# Recognizing a charged surface on inorganic pyrophosphatase

This site on inorganic pyrophosphatase crowds carboxylates together with arginines and lysines, interspersed with tyrosine and histidine rings. A binder that covers it must displace water from charged groups and offer suitable partners in return, while coping with like charges nearby. The candidate here is a helical minibinder of 82 residues.

Target sequence: MTSSGTVVGFEGISPCSLPLSSQASFWQALDALVASSSIIIDRPRGTAHPRYADDIYPLDYGYLQETSSNDGSGIDVWVGTQAKKNVCAIIVAIDLHKRDSEIKILLGCTLEEKHIILERHNQGKQSAILIEAKVEEV

Starting binder: QSLLARIEEAIEELRELARASGDEAAYAAAIRDLENLARRLRRSLEFYSNYEYQEDYDYFIDEYEMKFERLARRIRRLLQQQ

Structure prediction before any mutation:
Amino acid sequence: MTSSGTVVGFEGISPCSLPLSSQASFWQALDALVASSSIIIDRPRGTAHPRYADDIYPLDYGYLQETSSNDGSGIDVWVGTQAKKNVCAIIVAIDLHKRDSEIKILLGCTLEEKHIILERHNQGKQSAILIEAKVEEV
Amino acid sequence: QSLLARIEEAIEELRELARASGDEAAYAAAIRDLENLARRLRRSLEFYSNYEYQEDYDYFIDEYEMKFERLARRIRRLLQQQ
């Protein structure tokens, strides 16, 4: 199960088949998905990786309940430390062991936190890029 | 013991519940999701054997274990709603 979009921050257009809004951009669609989903944390910040006690999760990691990724188990999220938990970026990861790709949504992450999480997804046979959400002016 | 065996046991348990309930449709999506996870894990295990990348094995298995636990949690919730 998958989803798609074309232009970040493009105004006024109905791209392909965005589901719930006639004019939603990609980032608006992600905002809507997160807002309509419960966040479940299964690896809390500061806890050890189940198999490697020295590998401590730097932020809360979990998923959006009632959403689907390529394995049916919900779309992954990282929750940063900013008070406002808005969608601030995504990571697009390629995993050569699983032969798949996934997105991971970053919520309320500082610049340093984005860096840390991106590096974590660029280890071993996993490679990733980070795409920042369009920042709205005050 | 092995993660694949655990997933396959969960599938069989759900099949038994589906038969006992008389409402196989209520369990079909849950069974399909676990079957898909098992197939993906089995394929990934074949890749590890061919690549001989033993040092990454535990991280790889933990990712599948996390996905299995997420599906199991969703399934338990659905069953409690019945």

Nothing here is measured in a laboratory: all structures are predicted, and each effect is judged from a computed assessment of the interface. Each mutant is made from, and compared with, the working design, meaning the best one so far.

## 1. F47R

F47R, in the binder's second helix, gives a predicted gain and is carried forward. Arginine keeps the phenylalanine's contact with target Arg99 and adds a hydrogen bond to the backbone of target His97. Elsewhere, binder Arg73 gains a salt bridge to target Asp42. These polar contacts plausibly outweigh the cost of placing a positive charge beside Arg99.

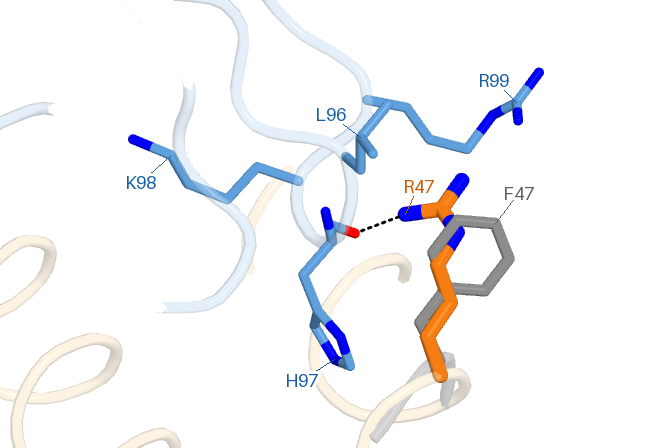
F47R, with the old side chain in gray, the new one in orange and target Leu96, His97, Lys98 and Arg99 in blue. Dashes in these pictures mark polar contacts in a single prediction; the description keeps to bonds found in a majority of the models.

## 2. S49E

With S49E, predicted binding is essentially unchanged, so serine stays. Neither side chain at this second-helix position makes lasting contact with the target, and the added carboxylate finds no partner there.

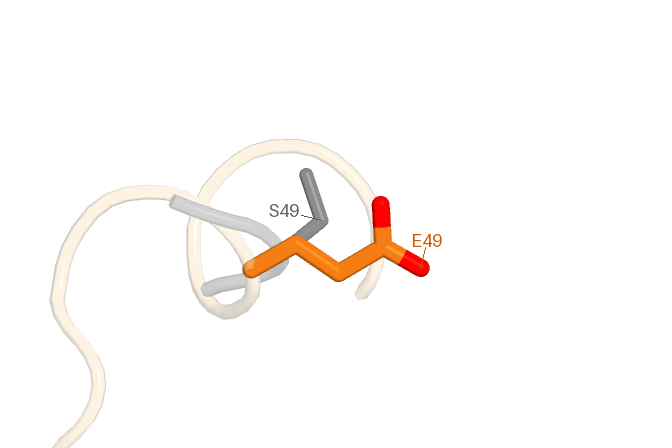
S49E, with no target residue near enough to be drawn.

## 3. R77Y

The third-helix mutant R77Y is predicted to bind worse and is set aside. Arginine only grazes target Gln65, and the tyrosine cannot be placed reliably, so the contacts do not explain the loss.

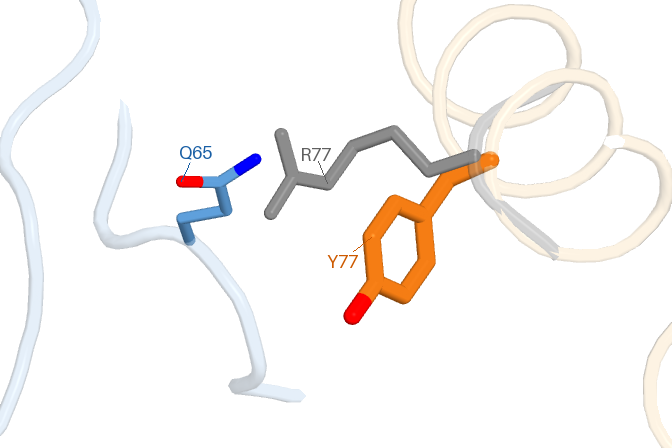
R77Y beside target Gln65.

## 4. Y48V

Y48V is expected neither to help nor to hurt, and is not adopted. From the second helix, valine rests against target His97 as tyrosine does, although binder Arg47 loses its hydrogen bond to that residue's backbone. The packing apparently does not require an aromatic ring.

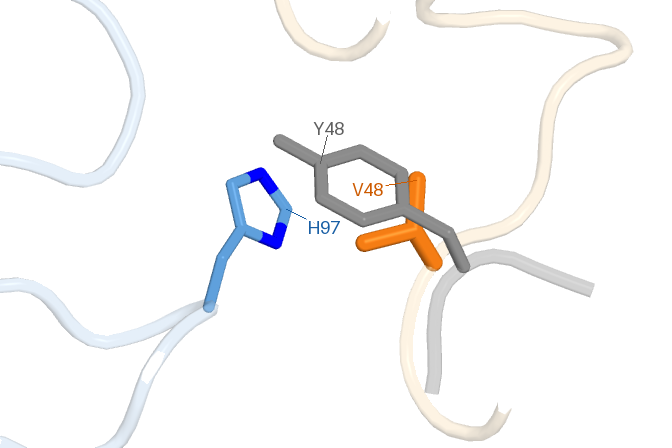
Y48V next to target His97.

## 5. D33E

D33E is predicted to destabilize the complex, so aspartate remains. This second-helix residue brushes target Asp71 and Gly72, whereas glutamate brushes only Gly72. Elsewhere, binder Asp62 loses a hydrogen bond to target His49, and binder Arg70 and Arg73 lose contacts with target Asp42. The extra methylene group may act indirectly, by disturbing how the third helix sits.

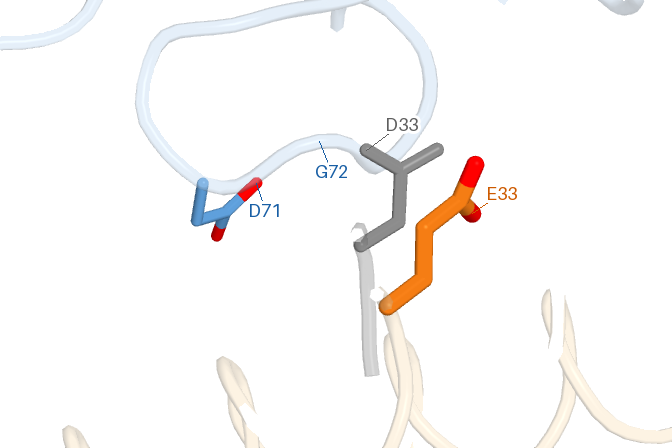
D33E with target Asp71 and Gly72.

## 6. S44E

S44E makes no appreciable difference to predicted binding and is not retained. Serine, in the second helix, lies at the fringe of target His97 and Lys98. Glutamate reaches far enough to lie against Lys98, but without a salt bridge, while binder Arg74 loses its hydrogen bond to the backbone of target Gly72. The changes may cancel.

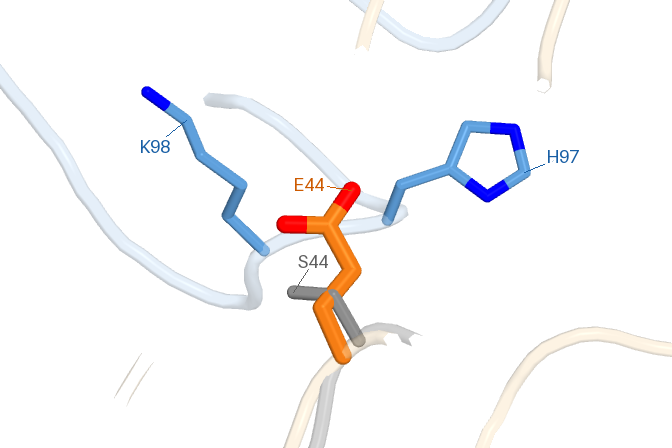
S44E near target His97 and Lys98.

## 7. R40E and E69D

Together, R40E and E69D leave predicted binding about level, and the working design stands. Binder Arg40, in the second helix, contacts target Asn70 and pairs with target Asp100; glutamate gives these up and merely skims target Asp71. In the third helix, shortening Glu69 removes a marginal contact with target Arg43. The Asp100 salt bridge seems dispensable, perhaps because water solvates the separated charges nearly as well.

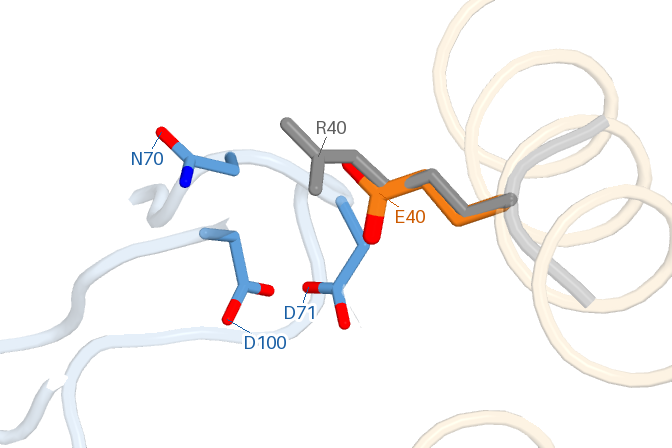
R40E with target Asn70, Asp71 and Asp100.

## 8. E55A and L71I

The third-helix pair E55A and L71I is predicted to stabilize the complex, and both enter the working design. Binder Glu55 lies against target Tyr52, which alanine scarcely reaches. Binder Leu71 lies against target Ser73, whereas isoleucine makes only a glancing contact with target Asp71.

Sparser contacts do not account for a gain. Alanine's strong preference for helices could contribute, but neither substitution is tested alone.

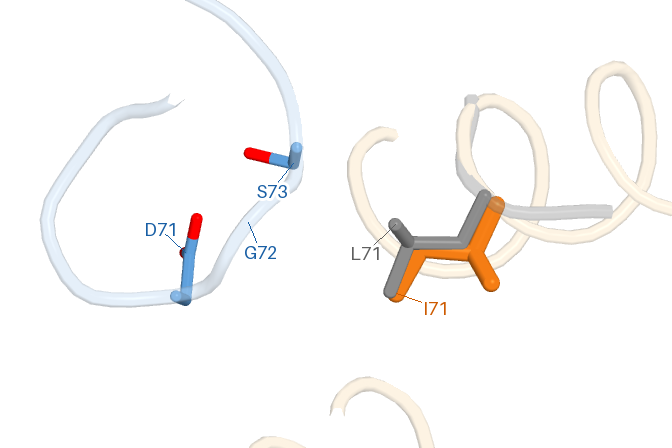
L71I beside target Asp71, Gly72 and Ser73.

## 9. R70L

R70L brings a predicted loss and is discarded. From the third helix, binder Arg70 forms salt bridges with target Asp42 and Asp76, donates a hydrogen bond to the backbone of target Gly62, and lies along target Tyr63 and Ser73.

With leucine, the binder shifts and the side chain meets target Asp42, Arg43 and Pro50. Target Arg51 also trades its salt bridge with binder Asp58 for one with binder Asp62. A hydrocarbon cannot reproduce the guanidinium group's polar network, which probably underlies both the movement and the loss.

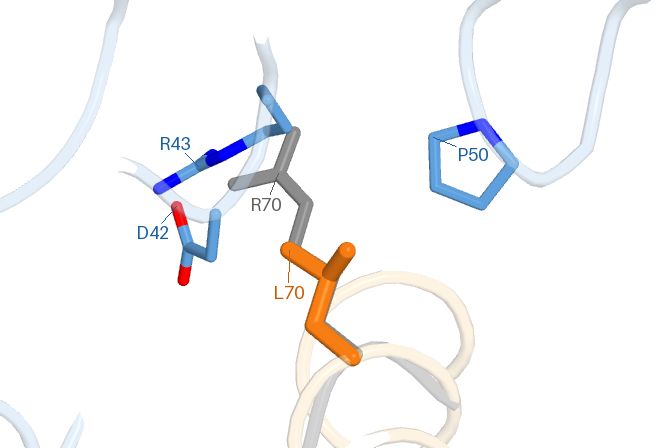
R70L with target Asp42, Arg43 and Pro50, the old binder superimposed on the new pose.

## 10. D62S and M66L

Predicted binding is weaker with D62S and M66L, and neither third-helix substitution is kept. Binder Asp62 pairs with target Arg43 and sits against target His49 and Pro50. Serine hydrogen-bonds to His49 and contacts target Arg51 but forfeits the ion pair, which binder Glu69 takes up.

Binder Met66 fits against target Asp42, Arg43 and Tyr61, which the shorter, branched leucine hardly reaches. Lost charge, looser packing or both could be responsible.

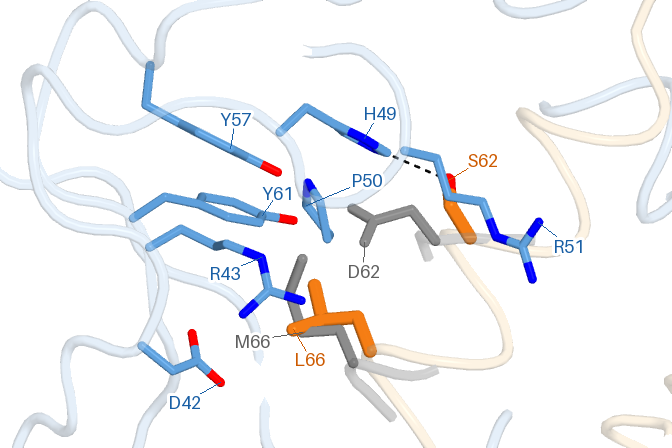
D62S and M66L among target Asp42, Arg43, His49, Pro50, Arg51 and Tyr61.

## 11. R73Y

R73Y is expected to hurt binding, so arginine stays. This third-helix arginine forms a salt bridge with target Asp42 and a hydrogen bond with target Tyr63. Tyrosine offers only faint contact with target Tyr63 and Gln65, apparently too little to replace the polar interactions.

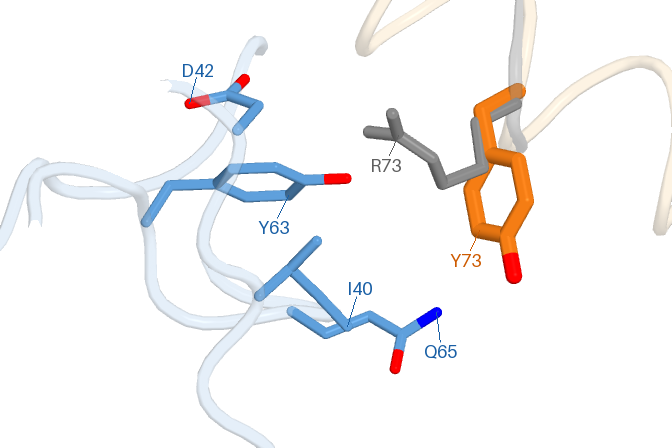
R73Y with target Ile40, Asp42, Tyr63 and Gln65.

## 12. A55R and F60M

A mutant carrying A55R and F60M, both in the third helix, is predicted to bind better and becomes the working design. Arginine restores packing against target Tyr52, while methionine gives up the phenylalanine's contact with target His97 and finds no steady replacement.

Arginine often lies favorably against aromatic rings, and may suit Tyr52 better than either alanine or the original glutamate. Its contribution, however, cannot be separated from that of F60M.

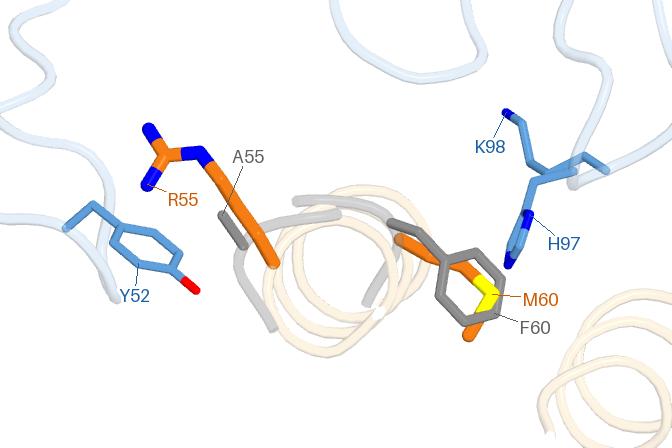
A55R and F60M with target Tyr52, His97 and Lys98.

## 13. Y48T and R70Y

Combining Y48T with R70Y produces a large predicted loss, and both are dropped. Threonine still contacts target His97 but lacks the hydrogen bond made by binder Tyr48. The new binder Tyr70 lies against target Tyr63, Gly72, Ser73 and Gly74 and hydrogen-bonds to the backbone of target Thr67, yet the salt bridges to target Asp42 and Asp76 disappear. Given R70L, their absence is a likely cause, though threonine may contribute.

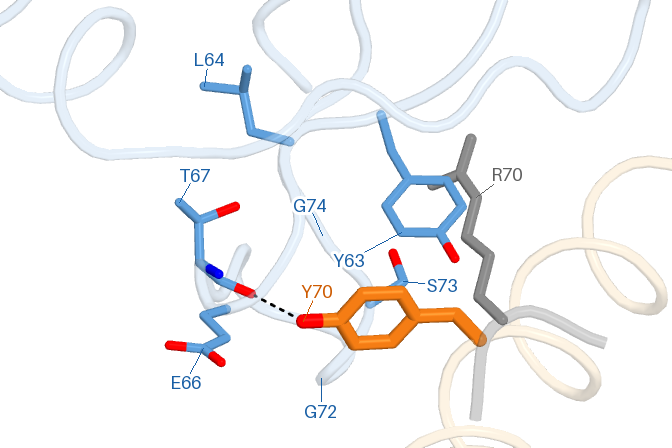
R70Y with target Tyr63, Thr67, Gly72, Ser73 and Gly74.

## 14. Y48I

With Y48I, predicted binding is stronger, and isoleucine joins the working design. It stays against target His97 without the tyrosine's hydrogen bond, and binder Met60 now reaches target Lys98.

A medium-sized aliphatic group may fit this spot especially well. Valine, one carbon smaller, is neutral in an earlier working design, so either size or the changed surroundings could explain the difference.

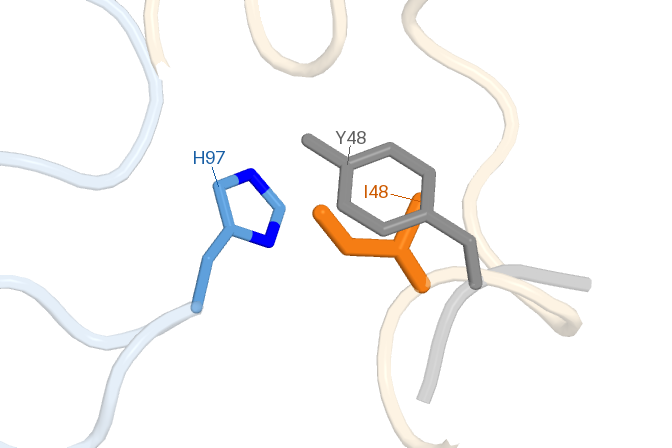
Y48I next to target His97.

## 15. E63H and R70K

E63H with R70K is predicted to destabilize the complex severely, and the pair is rejected. Binder Glu63, in the third helix, pairs with target Lys98 but lies close to the target's acidic Asp76, Asp95 and Glu102. Histidine relieves this crowding of like charges and hydrogen-bonds to Glu102, at the price of the salt bridge.

Binder Lys70 retains the ion pair with Asp76 but loses target Asp42, and its backbone hydrogen bond moves from target Gly62 to Gly74. A compact ammonium group seems unable to span the partners of a broad guanidinium, although either substitution could drive the loss.

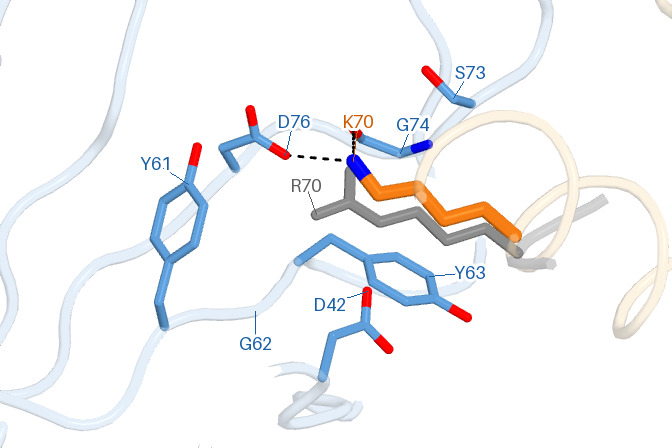
R70K with target Asp42, Gly62, Tyr63, Ser73, Gly74 and Asp76.

## 16. N50A

N50A is predicted to be neutral and is not carried forward. Neither residue engages the target steadily from this end of the second helix. Binder Arg47 gains a hydrogen bond to the backbone of target Lys98, without evident benefit.

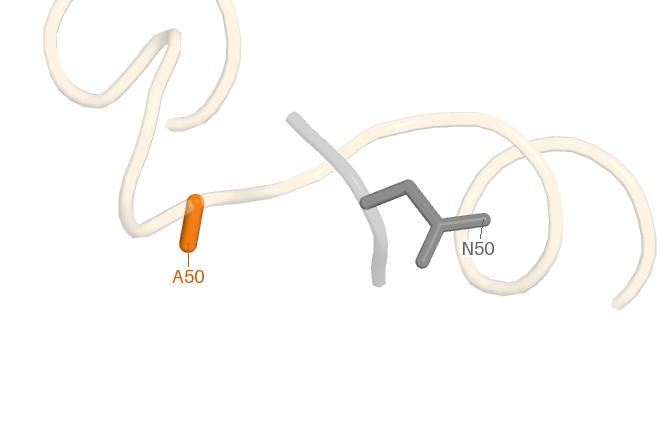
N50A, with the old binder superimposed on the new pose and no target residue close enough to show.

## 17. Y51E and R70M

The mutant with Y51E and R70M is predicted to bind far worse, leaving the working design unchanged. Binder position 51, in a loop, has no persistent target contact as either residue. Methionine at 70 lies along target Tyr63, Ser73 and Gly74 but makes none of arginine's salt bridges or hydrogen bonds. Packing alone again appears insufficient, though an indirect effect of Y51E cannot be excluded.

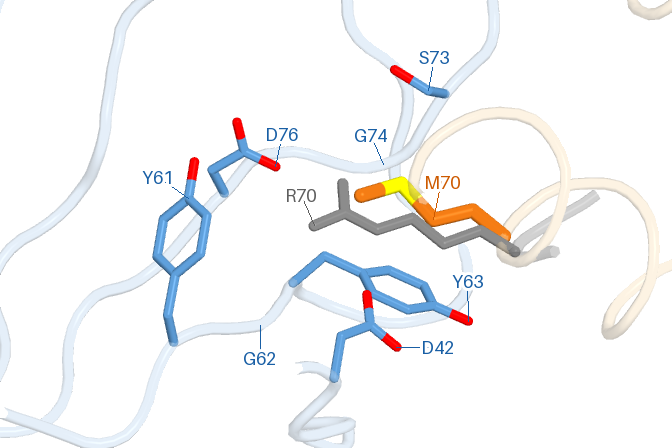
R70M with target Asp42, Gly62, Tyr63, Ser73, Gly74 and Asp76.

## 18. S44Y

S44Y is expected to hurt binding greatly, so serine remains. Where serine just skirts target Lys98, tyrosine settles against target His97. Binder Arg47 gains a hydrogen bond to that histidine's backbone, but binder Ile48 loses its contact with the residue. Since glutamate is tolerated here in an earlier working design, the trouble may be the rigid ring competing with Ile48, more than added length.

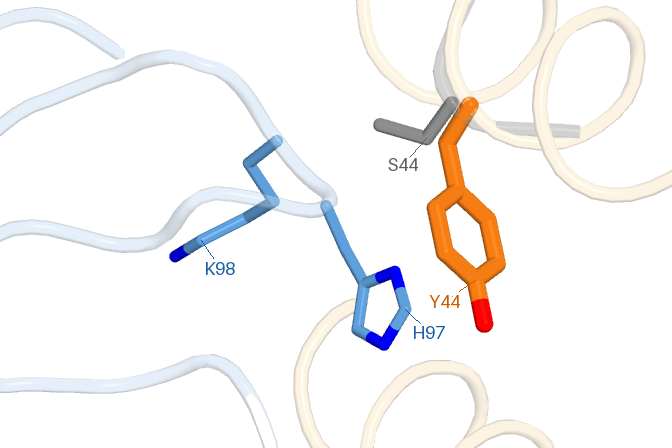
S44Y near target His97 and Lys98.

## What the target asks of a binder

The best design is mutant 14, which is predicted to bind far better than the starting binder and has a confidently modelled interface. It carries F47R, Y48I, E55R (by way of alanine), F60M and L71I.

Final binder: QSLLARIEEAIEELRELARASGDEAAYAAAIRDLENLARRLRRSLERISNYEYQRDYDYMIDEYEMKFERIARRIRRLLQQQ

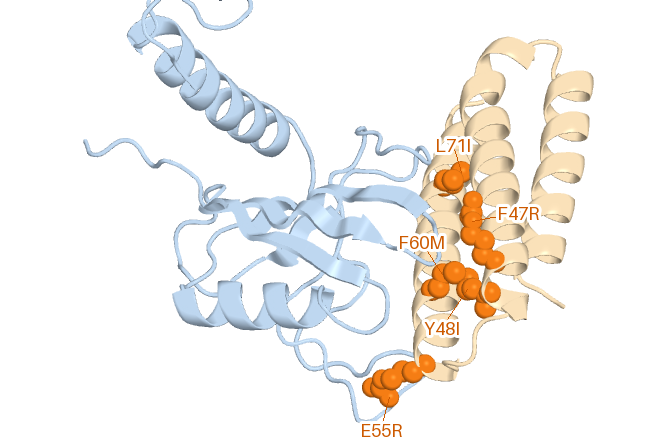
The whole final complex, with the target in pale blue, the binder in pale orange and side chains that differ from the start as orange spheres.

The predictions favor a third helix whose charges complement the target's. Arginine is preferred at binder position 70, spanning target Asp42 and Asp76, and at 73, engaging target Asp42 and Tyr63. Binder Asp58, Asp62 and Glu65 face target Arg43 and Arg51, with a flexible methionine alongside at 66. Asp62 and Met66 are supported only as a pair. Asp58 and Glu65 are untested, as are binder Tyr59, against target His49 and Tyr52, and binder Lys67, paired with target Asp71 and Glu102.

Along the target loop from His97 to Arg99, the predictions favor arginine at binder position 47 and isoleucine at 48. Arginine at 55, against target Tyr52, methionine at 60 and isoleucine at 71 are supported only through combined substitutions. Binder positions 40, 49, 50 and 69 tolerate the changes tried.

The predictions argue against replacing binder Arg70, since every mutant lacking it fares worse, and against tyrosine at 44, 73 or 77 and glutamate at 33. On this surface, packing appears to be a poor exchange for a charged group that satisfies several partners at once.